The starting design was an 85-residue helical minibinder that lay with its third and fourth helices against the target, a DUF3846 domain-containing protein from Hymenobacter.

Target sequence: MPATATTYQPQLLDPHSAEPRTVSPANGRNFRLAELYQLLDCQTVEVVRLSDELILIIDEEGKFRQPAYLNLLATYLWYQHQPQARGVDSIVGRALLCHDKQFK

Starting binder sequence: MSAVEEIKEILDKLIEAVKDEDDEAIERIKEELKRAIKEYKGKDLSPSNERKAIILITRLANYEYQGKSSEELADALERGKKHIQ

The predicted pose of the binder on its target:
């Protein structure tokens, strides 16, 4: 059975934690901006596309803040899906891994 | 003119070249920005502003792999430019 947006379990990837934490959108379908701001501790979000189905949502201004903590797991996942990013860029701060349809 | 003012002017030219999808101009202006950063490093350009300018150059390098439009990139560069003060 093909997966849908309602069957994917979003994961919060924190740079200070070795383990992803499963989270769910409050409405059961998609994350609203205010909810994302709280989850990611930010005021503006950016999407890093992994595939047609999967995205990372991050603090758009995370690299401009100090300190900026490298998110090893999110960066690793990004490189697995988008090898061209290796050696060029990285993910800092918290990252929310979710289905593309869970963000609108 | 200060280092910050010159770097912001170069960034304005870069943003316009991105909107125009002018790849030759983008590369030329990107190199102009790198040269300006090097010239002012350790002088009139703070380490914080140097880092911010480099972040914007890195963002430009990755944008096509992210499937984002030239307009999305230009908007992101405008927002990032405001952090250089």
């Amino acid at each position: 059975m093909p997966a849908t947006a309602t069957t994917y379990q979003p994961q919060l990837l924190d740079p200070h934690s070795a383990e992803p934490r499963t989270v769910s959108p409050a409405n059961g379908r998609n994350f609203r901006l205010a909810e994302l701001y709280q989850l990611l501790d930010c005021q503006t979000v950016e999407v890093v596309r992994l595939s047609d189905e999967l995205i990372l949502i991050i603090d758009e201004e995370g690299k401009f803040r100090q300190p900026a903590y490298l998110n090893l797991l999110a960066t690793y996942l990004w490189y697995q899906h988008q090898p061209q990013a290796r050696g060029v860029d990285s993910i800092v701060g918290r990252a929310l891994l979710c289905h593309d349809k869970q963000f609108k | 003119m200060s280092a910050v003012e010159e770097i912001k002017e170069i960034l304005d030219k870069l943003i316009e070249a991105v909107k125009d999808e002018d790849d030759e101009a983008i590369e030329r202006i990107k190199e102009e920005l790198k040269r300006a950063i090097k010239e002012y490093k350790g002088k009139d350009l703070s380490p914080s502003n140097e880092r911010k300018a480099i972040i914007l150059i890195t963002r430009l390098a990755n944008y096509e792999y992210q499937g984002k439009s030239s307009e999305e990139l230009a908007d992101a560069l405008e927002r990032g430019k405001k952090h250089i003060q």

All structures and binding effects described here were predicted by computation, not measured.

Helix 3 supplied most of the interface. At one end, binder Arg51, Lys52 and Ile55 gathered around target Lys63 and Phe64. Farther along, binder Thr58 and Asn62 met target Asp89, while binder Arg59, Gln66 and the loop residue Lys68 lined the target strand from Glu46 to Arg49. From helix 4, binder Arg79 and His83 reached target Glu60 and Glu61. Each step mutated the working design, meaning the best binder found so far.

## Step 1: Positions 58 and 61

Changing threonine 58 to isoleucine and alanine 61 to glutamate gave a predicted loss. In binder helix 3, Thr58 had rested against target Asp89 and Ala61 had grazed target Val88. The variant could not be placed reliably on the target, leaving the cause unclear, and the starting design was kept.

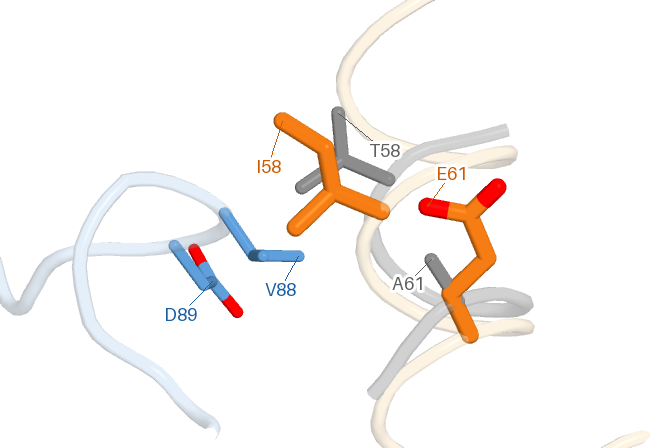
Threonine 58 to isoleucine and alanine 61 to glutamate near target Val88 and Asp89, with old side chains gray, new ones orange and target residues blue. In every panel, a dashed line is a polar contact in that particular model; the discussion ignores those that don't recur across predictions.

## Step 2: Positions 55 and 80

Isoleucine 55 to tyrosine, with glycine 80 to valine, was expected to reduce affinity. Binder Ile55 had lain against target Lys63 and Phe64, and binder Gly80 had just reached the same ring. Both replacements added bulk, but no dependable complex emerged to show how it was accommodated.

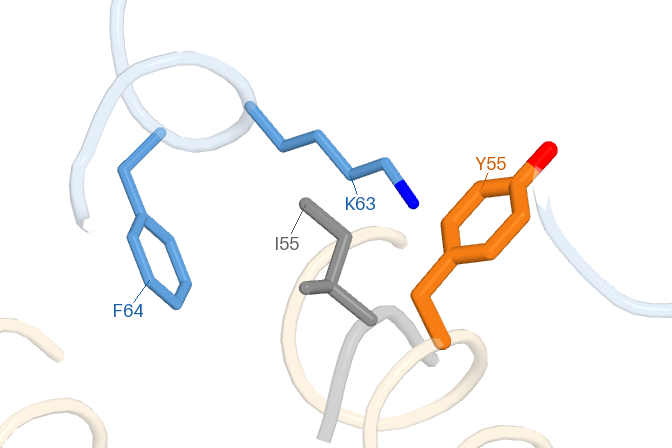
Isoleucine 55 to tyrosine, overlaid on the earlier pose beside target Lys63 and Phe64.

## Step 3: Positions 52 and 66

The predicted effect of lysine 52 to leucine and glutamine 66 to valine was negative. Binder Lys52 had contacted target Phe64, while binder Gln66 had touched target Val48 and hydrogen-bonded to the backbone of target Arg49. A valine side chain cannot form such a bond, a possible cost, although the variant's placement was uncertain.

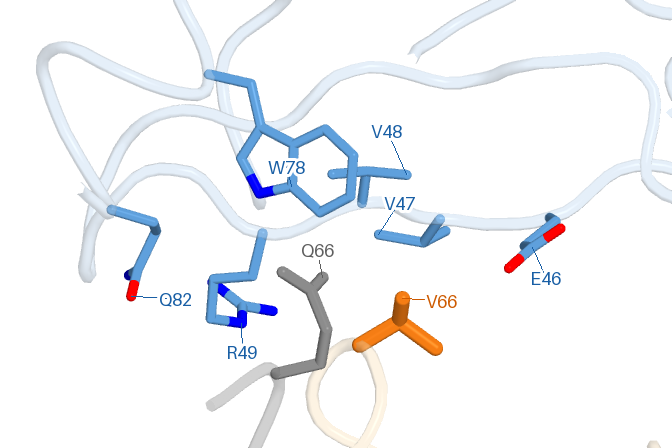
Glutamine 66 to valine, overlaid on the earlier pose near target Val48 and Arg49.

## Step 4: Positions 62 and 66

Mutating asparagine 62 to glutamate and glutamine 66 to serine brought a predicted loss. Binder Asn62 had hydrogen-bonded to target Asp89, which might repel a glutamate, and serine may have been too short to reach the target strand. Without a reliable bound structure, neither explanation could be checked.

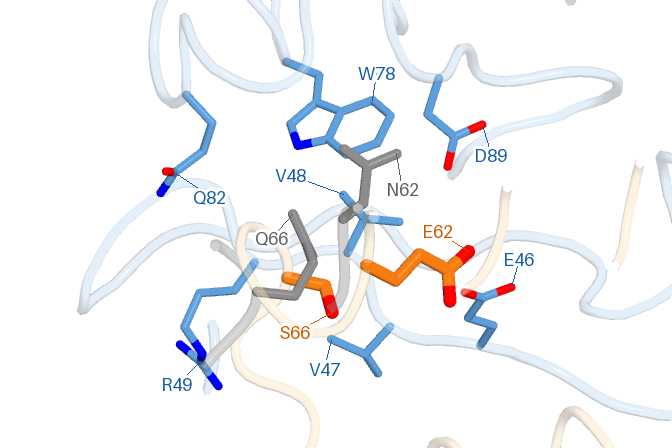
Asparagine 62 to glutamate and glutamine 66 to serine, with target Val48, Arg49 and Asp89.

## Step 5: Positions 59 and 79

Arginine 59 to valine and arginine 79 to histidine were together expected to reduce affinity. These binder arginines had formed salt bridges with target Glu46 and Glu60, respectively. The new arrangement was unresolved, but removing positive charge opposite an acidic surface was a plausible cause.

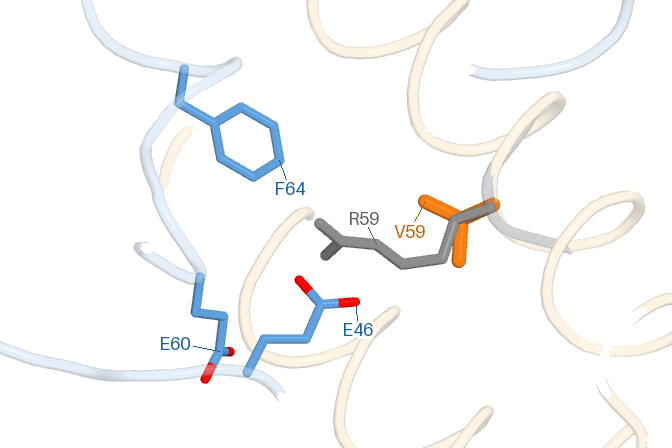
Arginine 59 to valine, overlaid on the earlier pose near target Glu46, Glu60 and Phe64.

## Step 6: Positions 65 and 68

Tyrosine 65 to histidine, paired with lysine 68 to tryptophan, had a negative predicted effect. Binder Tyr65 had leaned on target Gln84, and binder Lys68 had bonded to target Glu46 and the Val47 backbone. Tryptophan could not replace the salt bridge to Glu46, though no trustworthy pose showed the consequences. The starting sequence remained the working design.

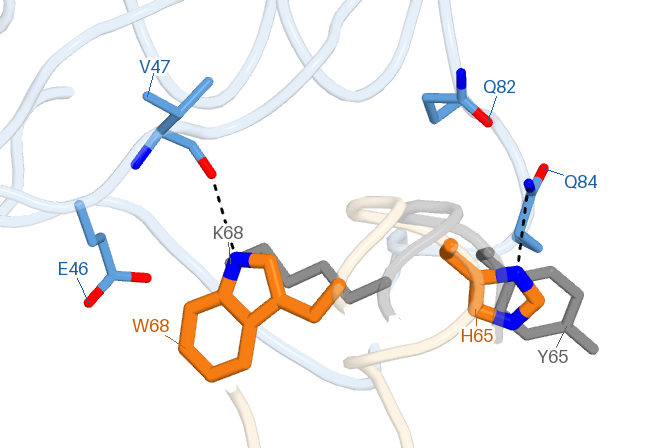
Tyrosine 65 to histidine and lysine 68 to tryptophan, with target Glu46, Val47 and Gln84.

## Step 7: Positions 54 and 59

Changing isoleucine 54 to asparagine and arginine 59 to lysine gave a predicted gain. Binder position 54 had no lasting contact with the target before or after, and binder Lys59 simply preserved the salt bridge to target Glu46. The contacts therefore did not explain the improvement. Both mutations entered the working design.

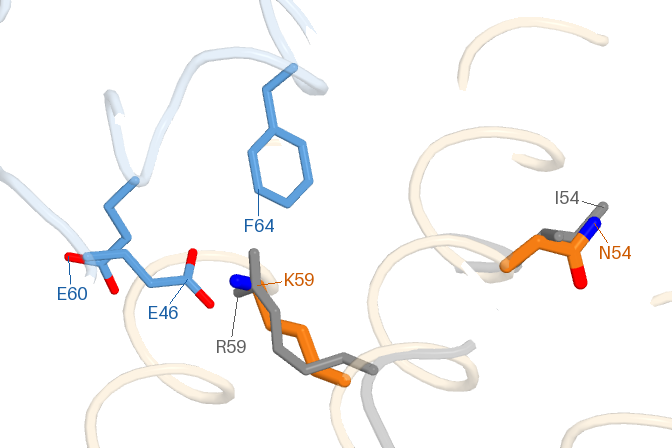
Arginine 59 to lysine and isoleucine 54 to asparagine, with target Glu46, Glu60 and Phe64.

## Step 8: Positions 61 and 65

Alanine 61 to glutamine, with tyrosine 65 to phenylalanine, was expected to enhance affinity. Binder residue 61 still only brushed target Val88. Binder Phe65 kept the tyrosine's contacts with target Gln84 and Ala85, and added packing and a hydrogen bond from its own backbone to target Gln82. Removing the hydroxyl may have let the ring settle better, but neither mutation was tested alone. Both were carried forward.

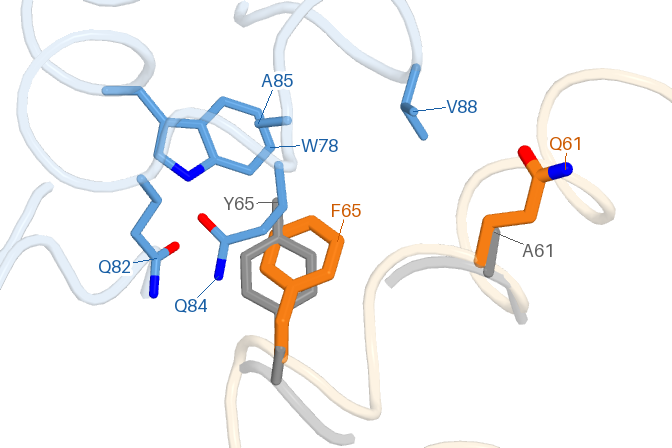
Tyrosine 65 to phenylalanine and alanine 61 to glutamine, with target Gln82, Gln84, Ala85 and Val88.

## Step 9: Positions 61 and 62

For glutamine 61 to glutamate and asparagine 62 to arginine, the predicted effect was positive, and both were retained. Binder Glu61 stayed at the margin, by target Val88. Where Asn62 had engaged only target Asp89, Arg62 formed salt bridges with target Glu46 and Asp89 and lay against target Val48 and Trp78.

Binder Tyr63 gained a hydrogen bond to target Glu46, while binder Lys68 lost its salt bridge and binder Phe65 its backbone bond. Arginine's reach across two acids probably outweighed these losses and the nearby positive charge of target Lys63, although its contribution was not isolated.

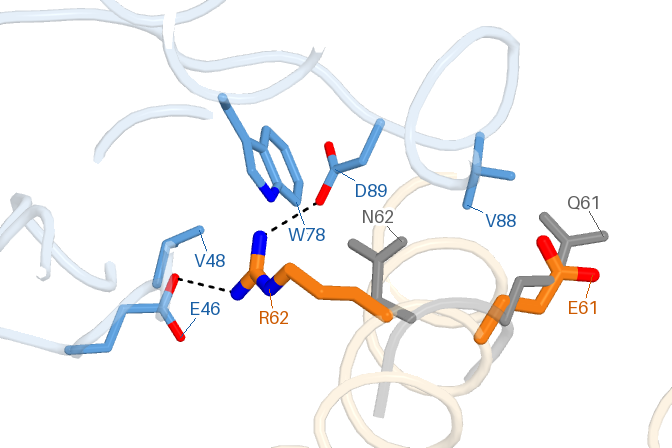
Asparagine 62 to arginine and glutamine 61 to glutamate, with target Glu46, Trp78, Val88 and Asp89.

## Step 10: Positions 65 and 83

Phenylalanine 65 to lysine and histidine 83 to phenylalanine produced a large predicted loss. Binder Phe65 had nestled among target Trp78, Gln82, Gln84 and Ala85, whereas lysine found no stable partner, suggesting that this uncharged patch preferred a nonpolar group. Binder Phe83 still touched target Glu61 and Phe64 but lacked histidine's hydrogen bond to Glu61. The pair was discarded.

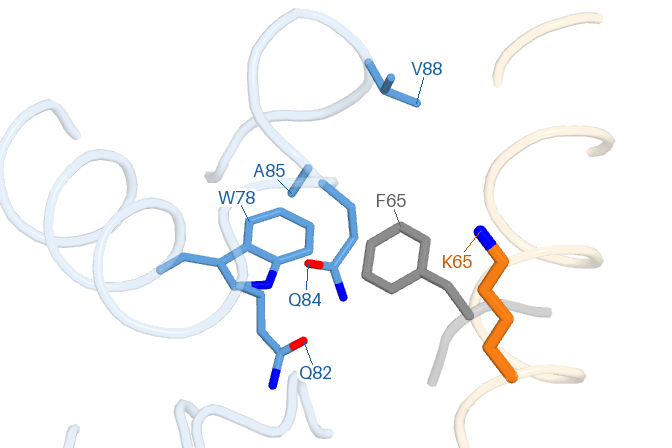
Phenylalanine 65 to lysine among target Trp78, Gln82, Gln84 and Ala85.

## Step 11: Position 79

On its own, arginine 79 to glutamate was expected to reduce affinity sharply. Binder Arg79 had tied helix 4 to target Glu60 through a salt bridge, and the variant had no well-defined binding mode. The charge reversal probably turned attraction into repulsion.

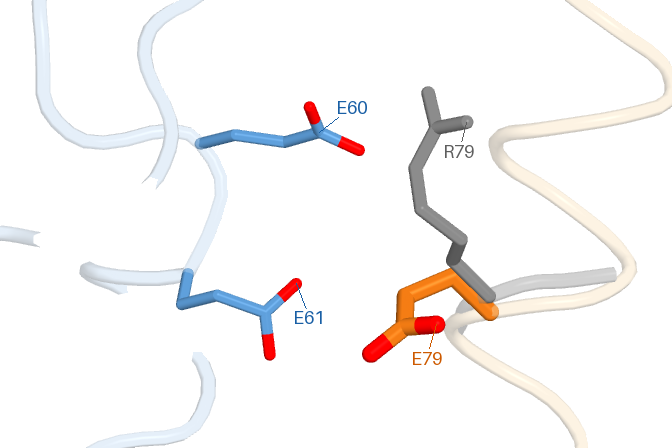
Arginine 79 to glutamate, overlaid on the earlier pose near target Glu60 and Glu61.

## Step 12: Positions 55 and 80

Isoleucine 55 to tyrosine and glycine 80 to valine, now made in the working design from step 9, again gave a predicted loss. Binder Tyr55 held on to target Lys63 and Phe64 and added a hydrogen bond to target Glu46, while binder Val80 met Phe64. However, binder Arg51 lost its bond to the target Lys63 backbone, and binder Arg62 left target Trp78. The extra bulk may have bought local contacts by disturbing others.

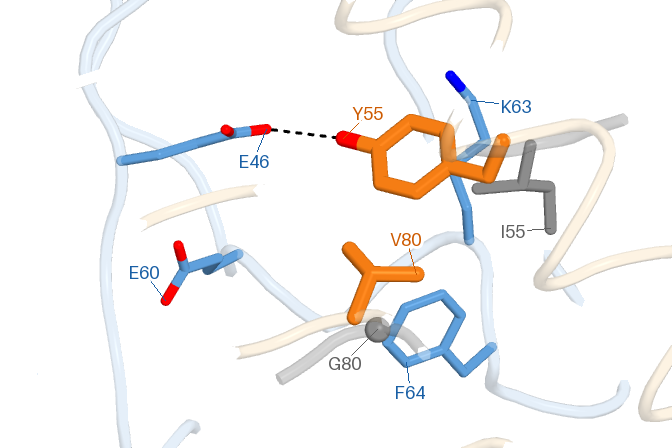
Isoleucine 55 to tyrosine and glycine 80 to valine, with target Glu46, Lys63 and Phe64.

## Step 13: Position 65

The single mutation phenylalanine 65 to leucine yielded a predicted gain and joined the working design. Binder Leu65 gave up target Trp78, stayed against target Gln84 and Ala85, and restored the backbone hydrogen bond to target Gln82. Binder Lys59 switched its salt bridge from target Glu46 to Glu60, also bonding to that residue's backbone, and binder Arg51 gained a bond to the target Arg65 backbone. A smaller hydrophobic side chain apparently let helix 3 seat better along its length.

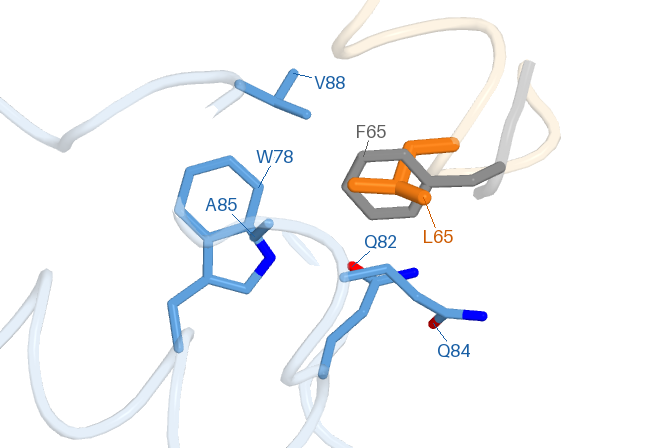
Phenylalanine 65 to leucine beside target Trp78, Gln82, Gln84 and Ala85.

## Step 14: Position 66

Glutamine 66 to asparagine had a strongly negative predicted effect. Binder Asn66 still touched target Val48 and bonded to the target Arg49 backbone, but lost the packing against Arg49 and the hydrogen bond to target Gln82. Binder Lys59 returned from target Glu60 to Glu46, and binder Tyr63 no longer rested on Glu46. Since both side chains end in an amide, glutamine's extra methylene probably supplied necessary reach. Gln66 stayed.

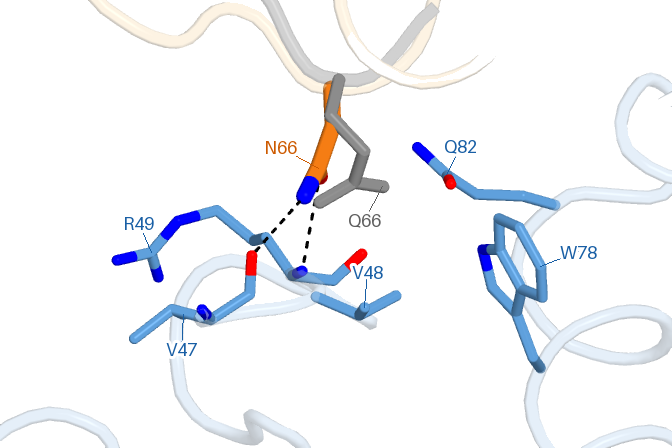
Glutamine 66 to asparagine beside target Val48, Arg49 and Gln82.

## Step 15: Positions 55 and 79

Combining isoleucine 55 to tyrosine with arginine 79 to glutamine led to a large predicted loss. Binder Tyr55 preserved the packing against target Lys63 and Phe64, but neutral Gln79 made no persistent contact in place of the salt bridge to target Glu60. The missing charge was a likely contributor, in line with step 11, though the tyrosine may have shared responsibility.

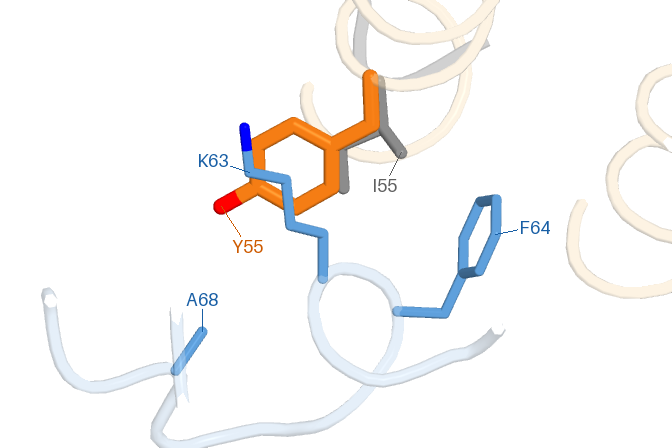
Isoleucine 55 to tyrosine near target Lys63, Phe64 and Ala68.

## Step 16: Positions 66 and 83

Glutamine 66 to asparagine, with histidine 83 to tyrosine, was expected to reduce affinity greatly. Binder Asn66 this time had no steady hold on the target, whereas binder Tyr83 maintained a hydrogen bond to target Glu61 and contact with target Phe64. Asparagine alone had already been very costly, so the tyrosine's effect could not be judged.

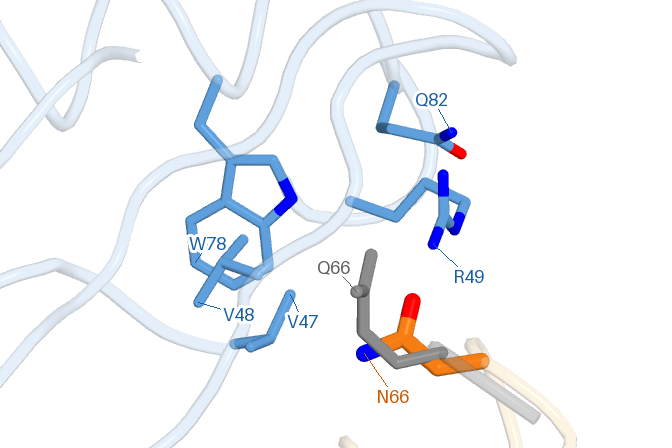
Glutamine 66 to asparagine, with target Val48, Arg49, Trp78 and Gln82.

## Step 17: Position 83

Made alone, histidine 83 to phenylalanine resulted in a predicted loss. The new binder ring lay against target Glu61 and Phe64 but could not hydrogen-bond to the glutamate, and packing seemed an inadequate substitute. The larger loss in step 10 suggested that binder Lys65 had added its own penalty there, although the working designs differed.

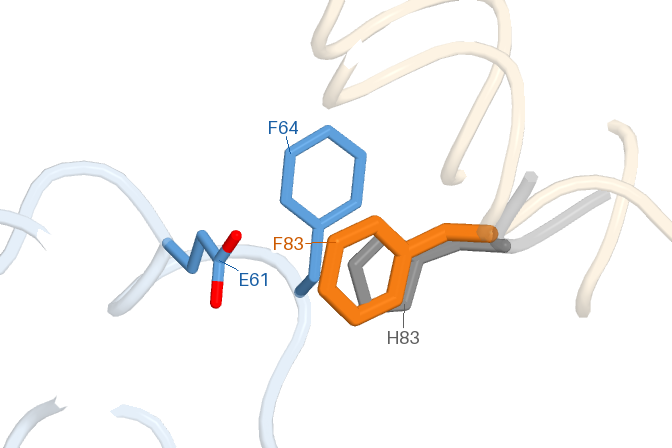
Histidine 83 to phenylalanine beside target Glu61 and Phe64.

## Step 18: Positions 62 and 79

With arginine 62 to leucine and arginine 79 to proline, the predicted effect was strongly negative. The binder lost the side chains that had paired with target Glu46, Asp89 and Glu60, and proline may also have distorted helix 4. No credible complex was obtained to separate these possibilities, and neither mutation was kept.

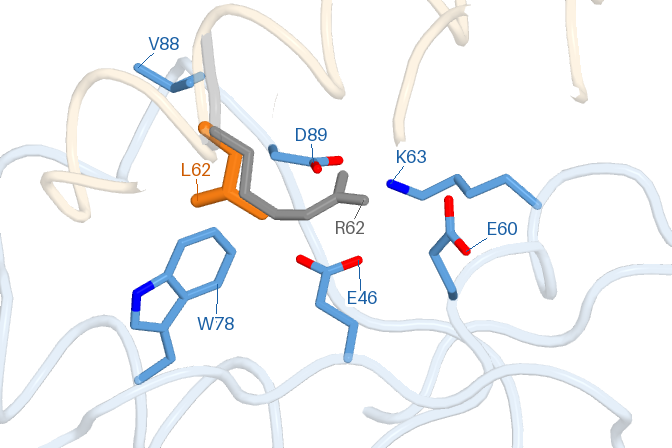
Arginine 62 to leucine, overlaid on the earlier pose near target Glu46, Trp78 and Asp89.

## The final design

The working design from step 13 was the best overall, with a large predicted gain over the start and a confidently modelled interface. It differed from the starting binder in having Asn54, Lys59, Glu61, Arg62 and Leu65.

Final binder sequence: MSAVEEIKEILDKLIEAVKDEDDEAIERIKEELKRAIKEYKGKDLSPSNERKANILITKLERYELQGKSSEELADALERGKKHIQ

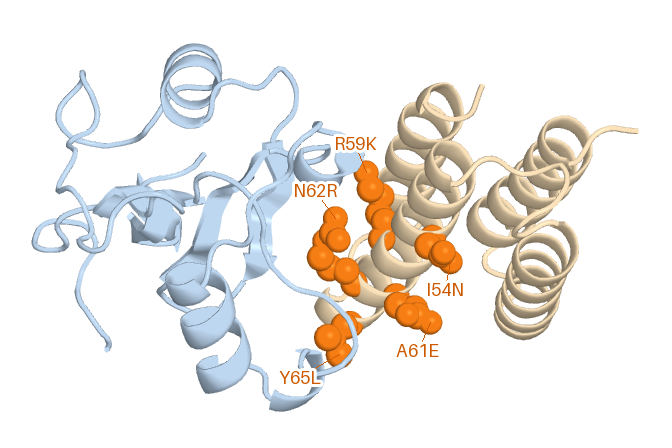
The whole final complex, with the target pale blue, the binder pale orange and side chains that differ from the start as orange spheres.

The predictions favored a binder that met this target's acidic residues with long, positive side chains: Arg62 between target Glu46 and Asp89, and Lys59 and Arg79 at target Glu60. They also favored well-placed hydrogen-bonding groups, with glutamine at binder position 66 spanning the target Arg49 backbone and Gln82, and histidine at 83 facing target Glu61. For packing, medium-sized hydrophobic residues fared best among those tried, namely binder Leu65 against target Gln84 and Ala85, and binder Ile55 against target Lys63 and Phe64.

The clearest changes to avoid, according to the single-mutation predictions, were reversing the charge at binder position 79, shortening the amide at 66 and removing the hydrogen bond at 83. Paired mutations argued more tentatively against lysine at 65, extra bulk at 55 and 80, and giving up positive charge at 59, 62 or 79.